The starting design was a 67-residue minibinder, modelled against a largely β-stranded surface of its target, a DUF2147 domain-containing protein.

Target sequence: MIRPLALAALAMSTLAAPAMAQSTDPTGLWQTPTNGGQVRIARCGQALCGTLVTSNNIRSNPGLLDENNSNRALRTRTIRNVQLLSGFTGGPTEWRGGQVYNPEDGRTYRGTITLTNPNTLNLRGCVVAPLCRNQTWTRVR

Starting binder sequence: MLSFEEQKRLLRERLERILAALVANGEITEEEARDHFAMIMRWFEQGEAWLTEDGEIKFGEKPPYNI

A model of the two together, with the target as the first chain:
Amino acid sequence: MIRPLALAALAMSTLAAPAMAQSTDPTGLWQTPTNGGQVRIARCGQALCGTLVTSNNIRSNPGLLDENNSNRALRTRTIRNVQLLSGFTGGPTEWRGGQVYNPEDGRTYRGTITLTNPNTLNLRGCVVAPLCRNQTWTRVR
Amino acid sequence: MLSFEEQKRLLRERLERILAALVANGEITEEEARDHFAMIMRWFEQGEAWLTEDGEIKFGEKPPYNI
């Protein structure tokens, strides 16, 4: 009785990890420099948008309302998950013409997002140029 | 070192000139200029805006969009 030794040659299909292009991807969860804020940036059609996931104020009062909004119909919504960022277009590293909503004063500012490296972005918000402020946000994930 | 009142006066003067130029070139209305003026002077009172030595208006660690 002859047993054939079957050498099963496993074809090693090396699946290359598709780790390309993360250096130009602004989406994800971002830490703001103040108020313990975290903002989730996502794509909304051709534009970037962002929602407020948490902050020190939200953690202290999860029912916190958008009471300062200039639109009275929106004043009864909670601040949690409010859209802070909208309409940022362009890329691959700079998105312009966006809006930044600030619940503390109920105002919307013109903004620019610049991805300075995969884990750091700059948010520039303007009352009107040249009256602008920059923030550095760091990636959480 | 300038006193608080002197810093306030200089910032007010610079801000007035900037906003007046923006109105004159049609970028904002007079009403928008008054609103921006009041807001930025309030930020100065709160320590959230100041005038630099080279005459630029800067904003504090807390952004105008407190996120």

The binder gathered mostly around a hydrophobic patch formed by the target's Val127, Val128 and Leu131. From the binder's first helix, Leu15 and Ile18 rested on Leu131, and Leu22 on Val128. From its second helix, His36, Met39 and Trp43 met Val127, while Ile40 met Leu131. Binder Asp35 formed a salt bridge with target Arg107, and binder Phe59, on the second strand, lay across target Leu131, Cys132 and Arg133. In the binder's C-terminal tail, Asn66 hydrogen-bonded to target Asn35 and Glu104.

All structures here were predicted, and every binding outcome was computed from them rather than measured. Each design was compared with its parent sequence, the best found up to that point.

## Design 1: Ile40 and Tyr65

The first design put phenylalanine in place of Ile40 and methionine in place of Tyr65. Ile40 had touched target Leu131, while Tyr65, in the tail, only grazed target Asn102. With these replacements, predicted binding was diminished. The binder could no longer be placed with confidence, so the loss could not be traced to a contact or to either replacement. Neither was kept.

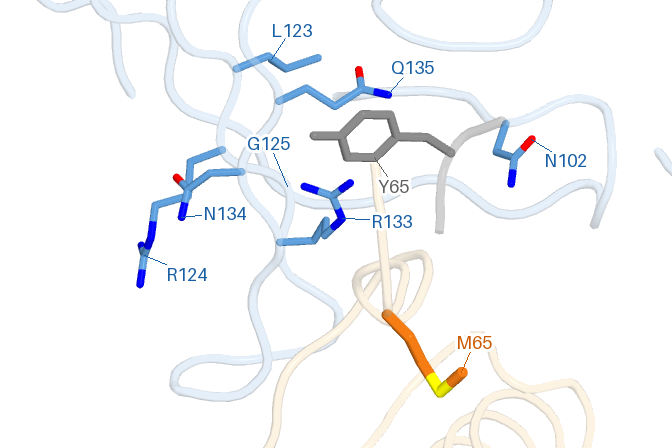
Methionine (orange) in place of Tyr65 (gray), laid onto the parent's pose, with target residues including Asn102, Leu123 and Gln135 in blue. Here and below, any dashes link polar atoms that lie close in one sampled model; the description keeps to bonds found in a majority of the models.

## Design 2: Ile67

This design put phenylalanine in place of Ile67, the binder's last residue, which had no steady contact with the target. With this replacement on the binder, predicted binding rose far above that of the parent sequence.

The new ring settled against target Leu84, Val100 and Trp137, and the residue's backbone hydrogen-bonded to target Thr32 and the backbone of Gly37. The pose shifted as well: binder Ile18 reached target Pro130, the backbone of binder Tyr65 bonded to target Arg133, and binder Asn66 bonded to target Thr34. The larger, flat side chain probably fitted a hydrophobic site that isoleucine could not hold, anchoring the tail. This design became the parent sequence.

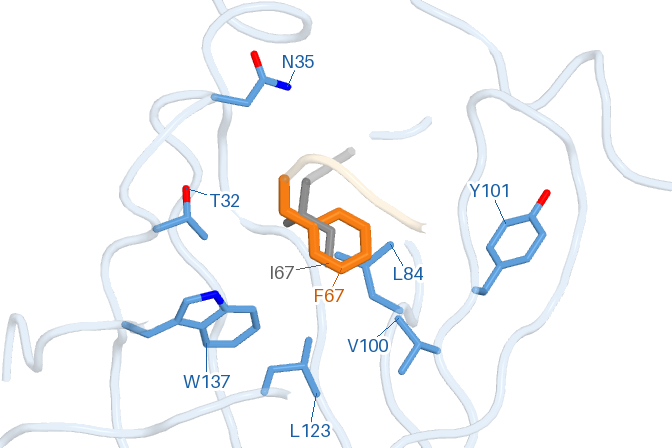
Phenylalanine in place of Ile67, with target residues including Thr32, Leu84, Val100 and Trp137.

## Design 3: Leu15

Next came tyrosine in place of Leu15, a first-helix residue that leaned on target Leu131. If this replacement went ahead, the parent sequence was expected to be by far the better binder. No reliable pose emerged. A longer ring with a polar hydroxyl may have fitted poorly among the nonpolar side chains around target Leu131.

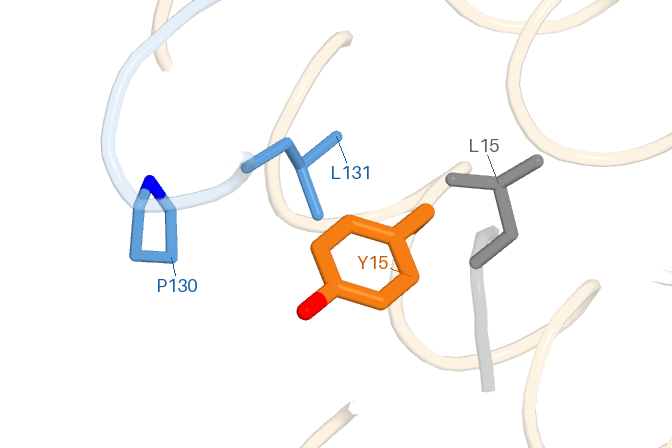
Tyrosine in place of Leu15, with target Pro130 and Leu131.

## Design 4: Lys62

Glycine was put in place of Lys62, a tail residue that only brushed target Arg133. In sum, the prediction was a large setback.

Glycine brushed Arg133 just as lightly, but other contacts changed. Binder Ile57 left target Leu131, and hydrogen bonds were lost from binder Glu61 to target Arg133 and from binder Tyr65 to target Leu123. New contacts of binder Trp43 with target Arg133, and binder Asn66 with target Glu104, did not compensate. Because glycine allows many backbone conformations, it may have loosened the tail.

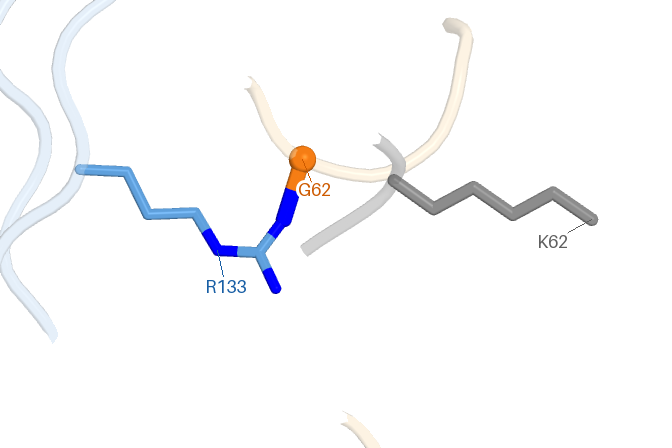
Glycine in place of Lys62, with target Arg133.

## Design 5: Phe59

This design had isoleucine in place of Phe59, whose ring spanned target Leu131, Cys132 and Arg133. In its presence, modelled binding was greatly diminished.

Isoleucine reached only Leu131. Binder Ile18, Ile28 and Met39 also lost their respective contacts with target Leu131, Val128 and Tyr109. Hydrophobicity alone was apparently insufficient here, perhaps because a compact, branched side chain could not cover the same surface as the ring.

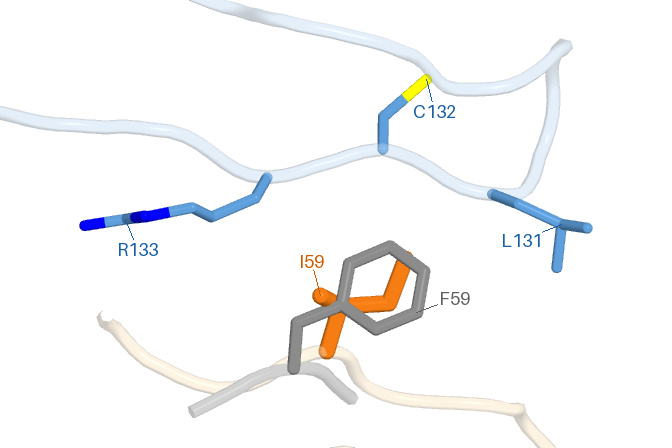
Isoleucine in place of Phe59, with target Leu131, Cys132 and Arg133.

## Design 6: Ile18 and Asp35

Arginine in place of Ile18 was combined with glutamate in place of Asp35. Ile18 had rested on target Pro130 and Leu131, and Asp35 had paired with target Arg107. With both on the binder, predicted binding fell far below that of the parent sequence.

The pose became uncertain. Arginine brought a charge to a nonpolar contact, while glutamate kept the acidic charge but lengthened its side chain. The former seemed the harsher change, although their effects were not separated.

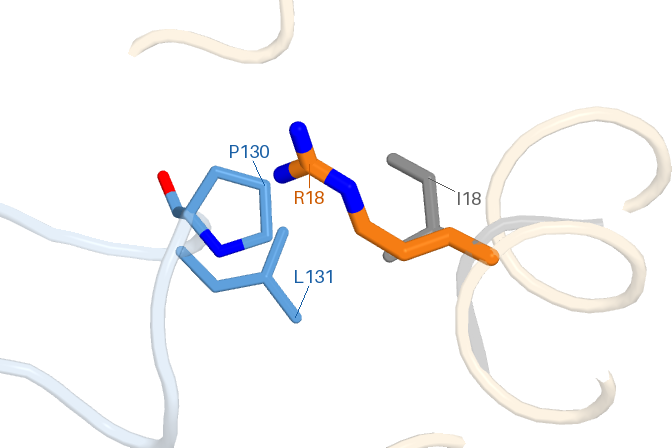
Arginine in place of Ile18, laid onto the parent's pose, with target Pro130 and Leu131.

## Design 7: Phe59

Here arginine stood in place of Phe59, the strand residue lying over target Leu131, Cys132 and Arg133. Were this replacement adopted, the parent sequence was predicted to remain much the better binder. No dependable arrangement of the complex was found. Losing the ring while bringing a positive charge near target Arg133 was a plausible cause.

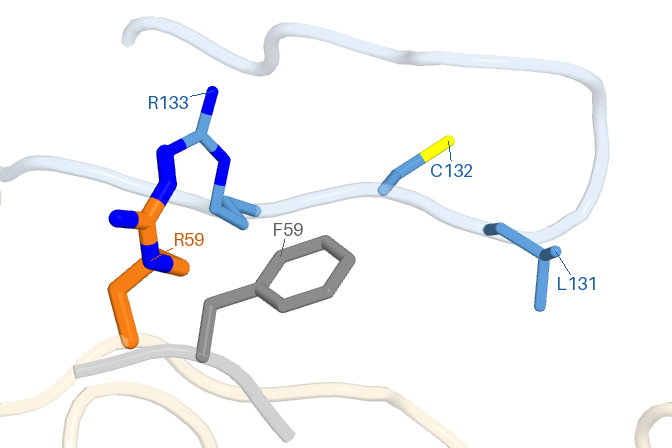
Arginine in place of Phe59, with target Leu131, Cys132 and Arg133.

## Design 8: Pro64

Aspartate was put in place of Pro64, a tail residue that nestled against target Tyr109 and Arg133 and hydrogen-bonded through its backbone to target Asn102. The computed result amounted to a large setback, and the binder's placement was left in doubt. Proline both restricts the backbone and offers a nonpolar ring, so aspartate may have cost the tail rigidity as well as packing.

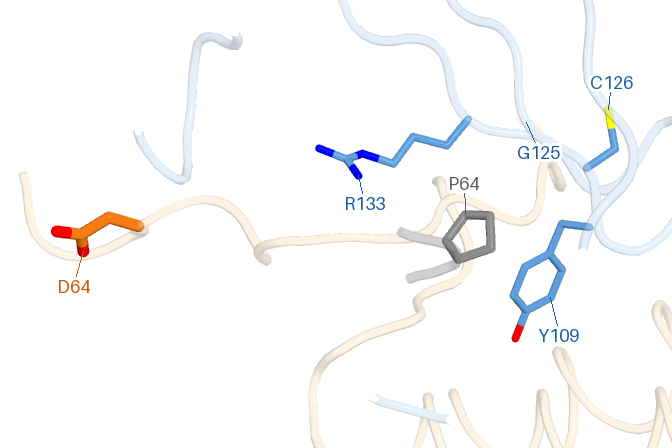
Aspartate in place of Pro64, laid onto the parent's pose, with target residues including Tyr109 and Arg133.

## Design 9: Phe67

This design carried threonine in place of Phe67, which sat against target Leu84, Val100 and Trp137 and made backbone hydrogen bonds to target Thr32 and Gly37. With threonine present, predicted binding was sharply diminished, and no trustworthy pose remained. Like the original isoleucine, threonine is β-branched and smaller than phenylalanine, which supported the inference that this site needed a broad hydrophobic side chain.

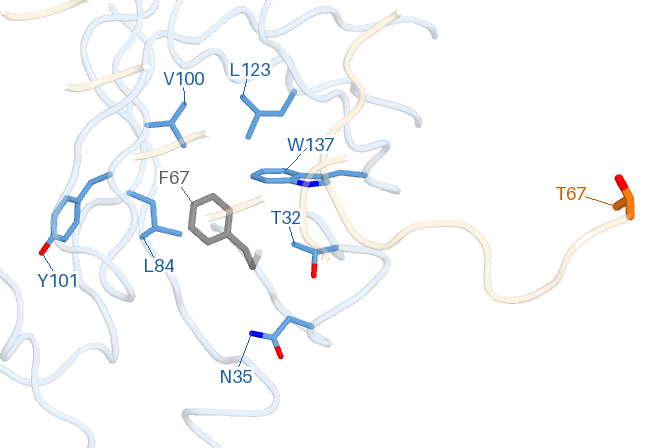
Threonine in place of Phe67, laid onto the parent's pose, with target residues including Leu84, Val100 and Trp137.

## Design 10: Trp43

Tyrosine went in place of Trp43, which pressed on target Tyr109 and Val127 from the second helix. Computed binding was far down against the parent sequence.

Tyrosine hydrogen-bonded to target Asp105 but gave up that packing. Binder Ile40 also left target Leu131, and binder Phe67 lost its backbone bond to target Gly37. The new polar contact seemed a poor exchange for the broad indole surface, a reminder that aromatic residues are not interchangeable.

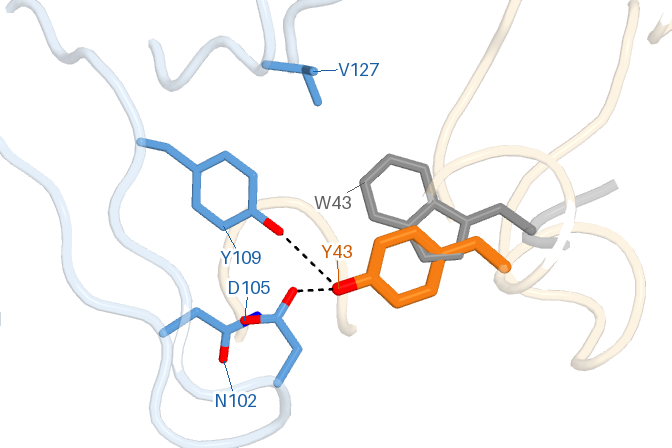
Tyrosine in place of Trp43, with target Asn102, Asp105, Tyr109 and Val127.

## Design 11: Leu22 and Phe59

Lysine in place of Leu22 accompanied tyrosine in place of Phe59. Leu22 had touched target Val128, and Phe59 had covered target Leu131, Cys132 and Arg133. If both went ahead, the parent sequence was expected to bind far better.

Both new residues kept those contacts, the lysine added a hydrogen bond to the backbone of target Ala129, and binder Phe67 gained packing against target Thr32. However, binder Ile28 and Ile57 left target Val128 and Leu131, and binder Tyr65 lost its bond to target Leu123. Added polarity may have unsettled the hydrophobic patch, but neither replacement could be blamed alone.

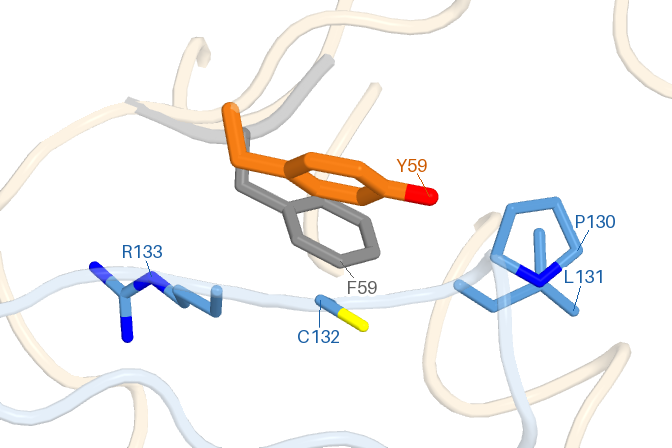
Tyrosine in place of Phe59, with the parent laid onto the new pose, beside target Pro130, Leu131, Cys132 and Arg133.

## Design 12: Pro63

Isoleucine was put in place of Pro63, a tail residue in only glancing contact with target Arg133. Overall, the change was predicted to be about neutral, and the parent sequence was retained.

Isoleucine stayed similarly aloof. Binder Tyr65 traded its bond to the backbone of target Leu123 for one to Gly125, and binder Phe67 gained packing on target Thr32, while binder Ile40 and Pro64 left target Leu131 and Arg133. Position 63 was probably tolerant because its side chain contributed little to the interface.

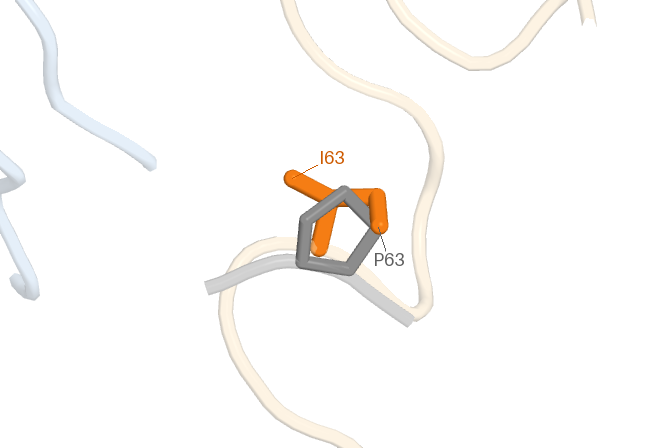
Isoleucine in place of Pro63, with no target residue near enough to be drawn.

## Design 13: His36 and Tyr65

This design paired aspartate in place of His36 with leucine in place of Tyr65. His36 had touched target Val127. In the parent sequence, Tyr65 lay against target Val100, Leu123, Gly125 and Gln135, hydrogen-bonded to the backbones of Leu123 and Gln135, and bonded through its own backbone to target Arg133. With the pair present, modelled binding was greatly diminished.

No convincing pose was obtained. Leucine lacked tyrosine's ring and hydroxyl, and aspartate put a charge beside a valine, so either could have contributed.

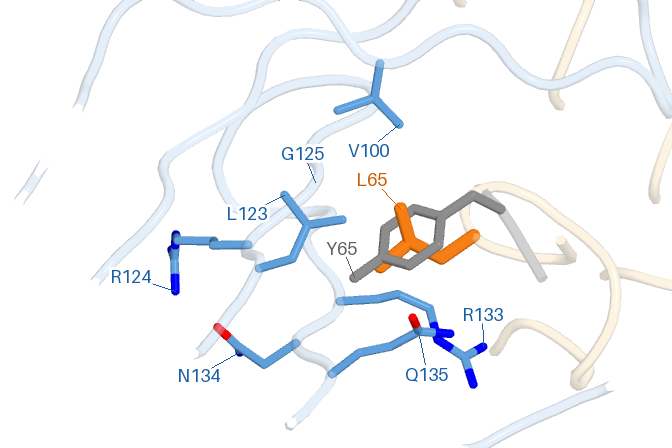
Leucine in place of Tyr65, with target residues including Val100, Leu123, Gly125 and Gln135.

## Design 14: Phe59

Aspartate was tried in place of Phe59, the ring covering target Leu131, Cys132 and Arg133. Predicted binding was down relative to the parent sequence.

The aspartate formed a salt bridge with target Arg133, and the pose shifted. Binder Ile57 gained contacts with target Cys132 and Arg133, but binder Gly60 and Glu61 lost their backbone bonds to Arg133, and binder Ile40 left target Leu131. The charge pairing may explain why the loss was milder than with isoleucine or arginine, though it did not make up for the ring.

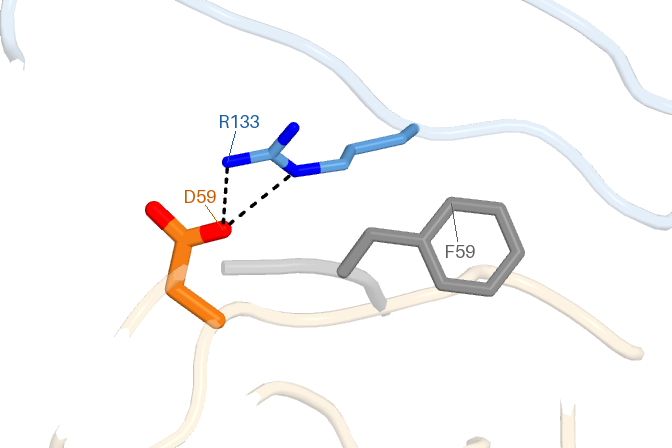
Aspartate in place of Phe59, with the parent laid onto the new pose, beside target Arg133.

## Design 15: Tyr65

Arginine was put in place of Tyr65, which lay along target Val100, Leu123, Gly125 and Gln135 and hydrogen-bonded to the target's backbone. If this replacement went ahead, the parent sequence was predicted to be the far stronger binder. The complex could not be modelled with confidence. A flexible, charged chain probably could not reproduce tyrosine's packing and hydrogen bonding, and nearby target Arg133 may have repelled it.

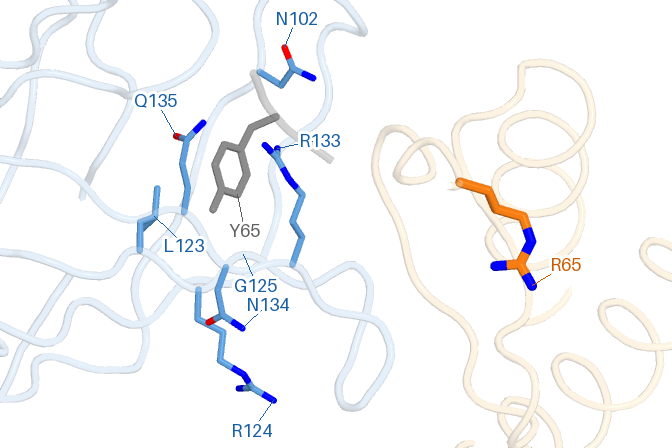
Arginine in place of Tyr65, laid onto the parent's pose, with target residues including Leu123, Arg133 and Gln135.

## Design 16: Leu22 and Glu61

Alanine in place of Leu22 came with serine in place of Glu61. Leu22 had touched target Val128, and Glu61, in the tail, had bonded through its backbone to target Arg133. Taken together, the replacements were a predicted improvement.

Both contacts survived. The backbone of binder Glu27 gained a bond to target Arg110, binder Ile40 moved from target Leu131 to Val127, and binder Tyr65 gained packing on target Arg133 as binder Phe59 lost it. Binder Phe67 lost its bond to target Gly37. The smaller side chains may have let the binder settle better, but these mixed changes gave no clear explanation, and neither replacement was tested alone. Both were carried into the new parent sequence.

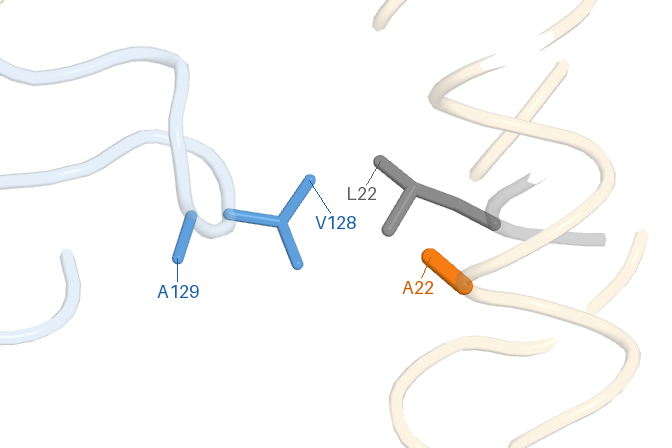
Alanine in place of Leu22, with target Val128 and Ala129.

## Design 17: Glu32

Glutamine was put in place of Glu32, a second-helix residue with no lasting target contact. In its presence, predicted binding appeared essentially unaffected. Glutamine made no steady contact either, although binder Met39 lost touch with target Tyr109. The charge at position 32 seemed to matter little, and the replacement was not kept.

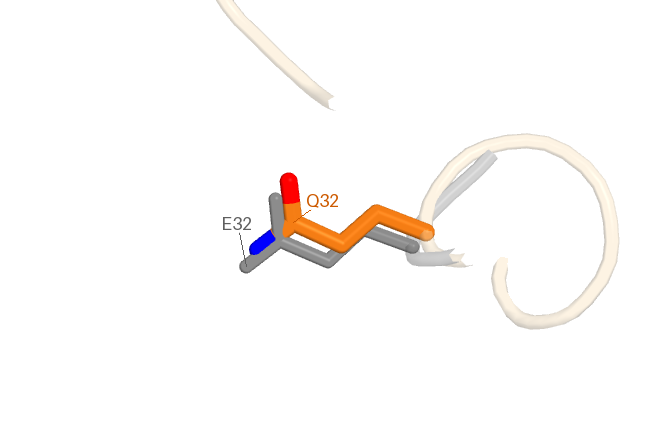
Glutamine in place of Glu32, with no target residue near enough to be drawn.

## What the target wanted from a binder

The best overall was design 16, with alanine in place of Leu22, serine in place of Glu61 and phenylalanine in place of Ile67. Its interface was confidently modelled, and it was predicted to bind far better than the starting design.

Final binder sequence: MLSFEEQKRLLRERLERILAAAVANGEITEEEARDHFAMIMRWFEQGEAWLTEDGEIKFGSKPPYNF

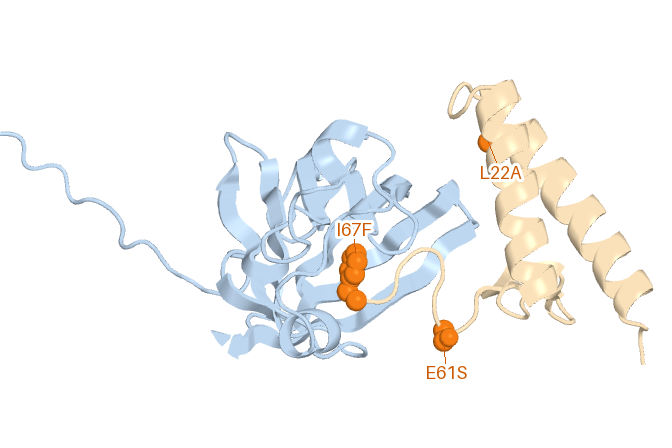
The final complex, with the target in pale blue, the binder in pale orange and the side chains that differ from the start as orange spheres.

The predictions favored a firmly anchored binder tail. This meant phenylalanine at position 67 against target Leu84, Val100 and Trp137, tyrosine at 65 to pack and hydrogen-bond along target Leu123 and Gln135, and proline at 64 against target Tyr109. At binder positions 60 and 61, the backbone made the bonds to target Arg133.

They also favored a largely nonpolar cover over target Val127, Val128 and Leu131, with leucine at binder position 15, tryptophan at 43 and phenylalanine at 59. Binder Ile18, His36, Met39, Ile40 and Ile57 added to that surface, and binder Asp35 paired with target Arg107 at its edge, though none of these was varied alone. Small residues at 22 and 61 were favored as a pair, while 32 and 63 each tolerated the replacement tried.

The predictions disfavored shrinking the aromatic anchors, introducing charged or polar groups at hydrophobic contacts, and placing glycine at position 62. A new hydrogen bond or salt bridge did not repay the packing lost at position 43 or 59.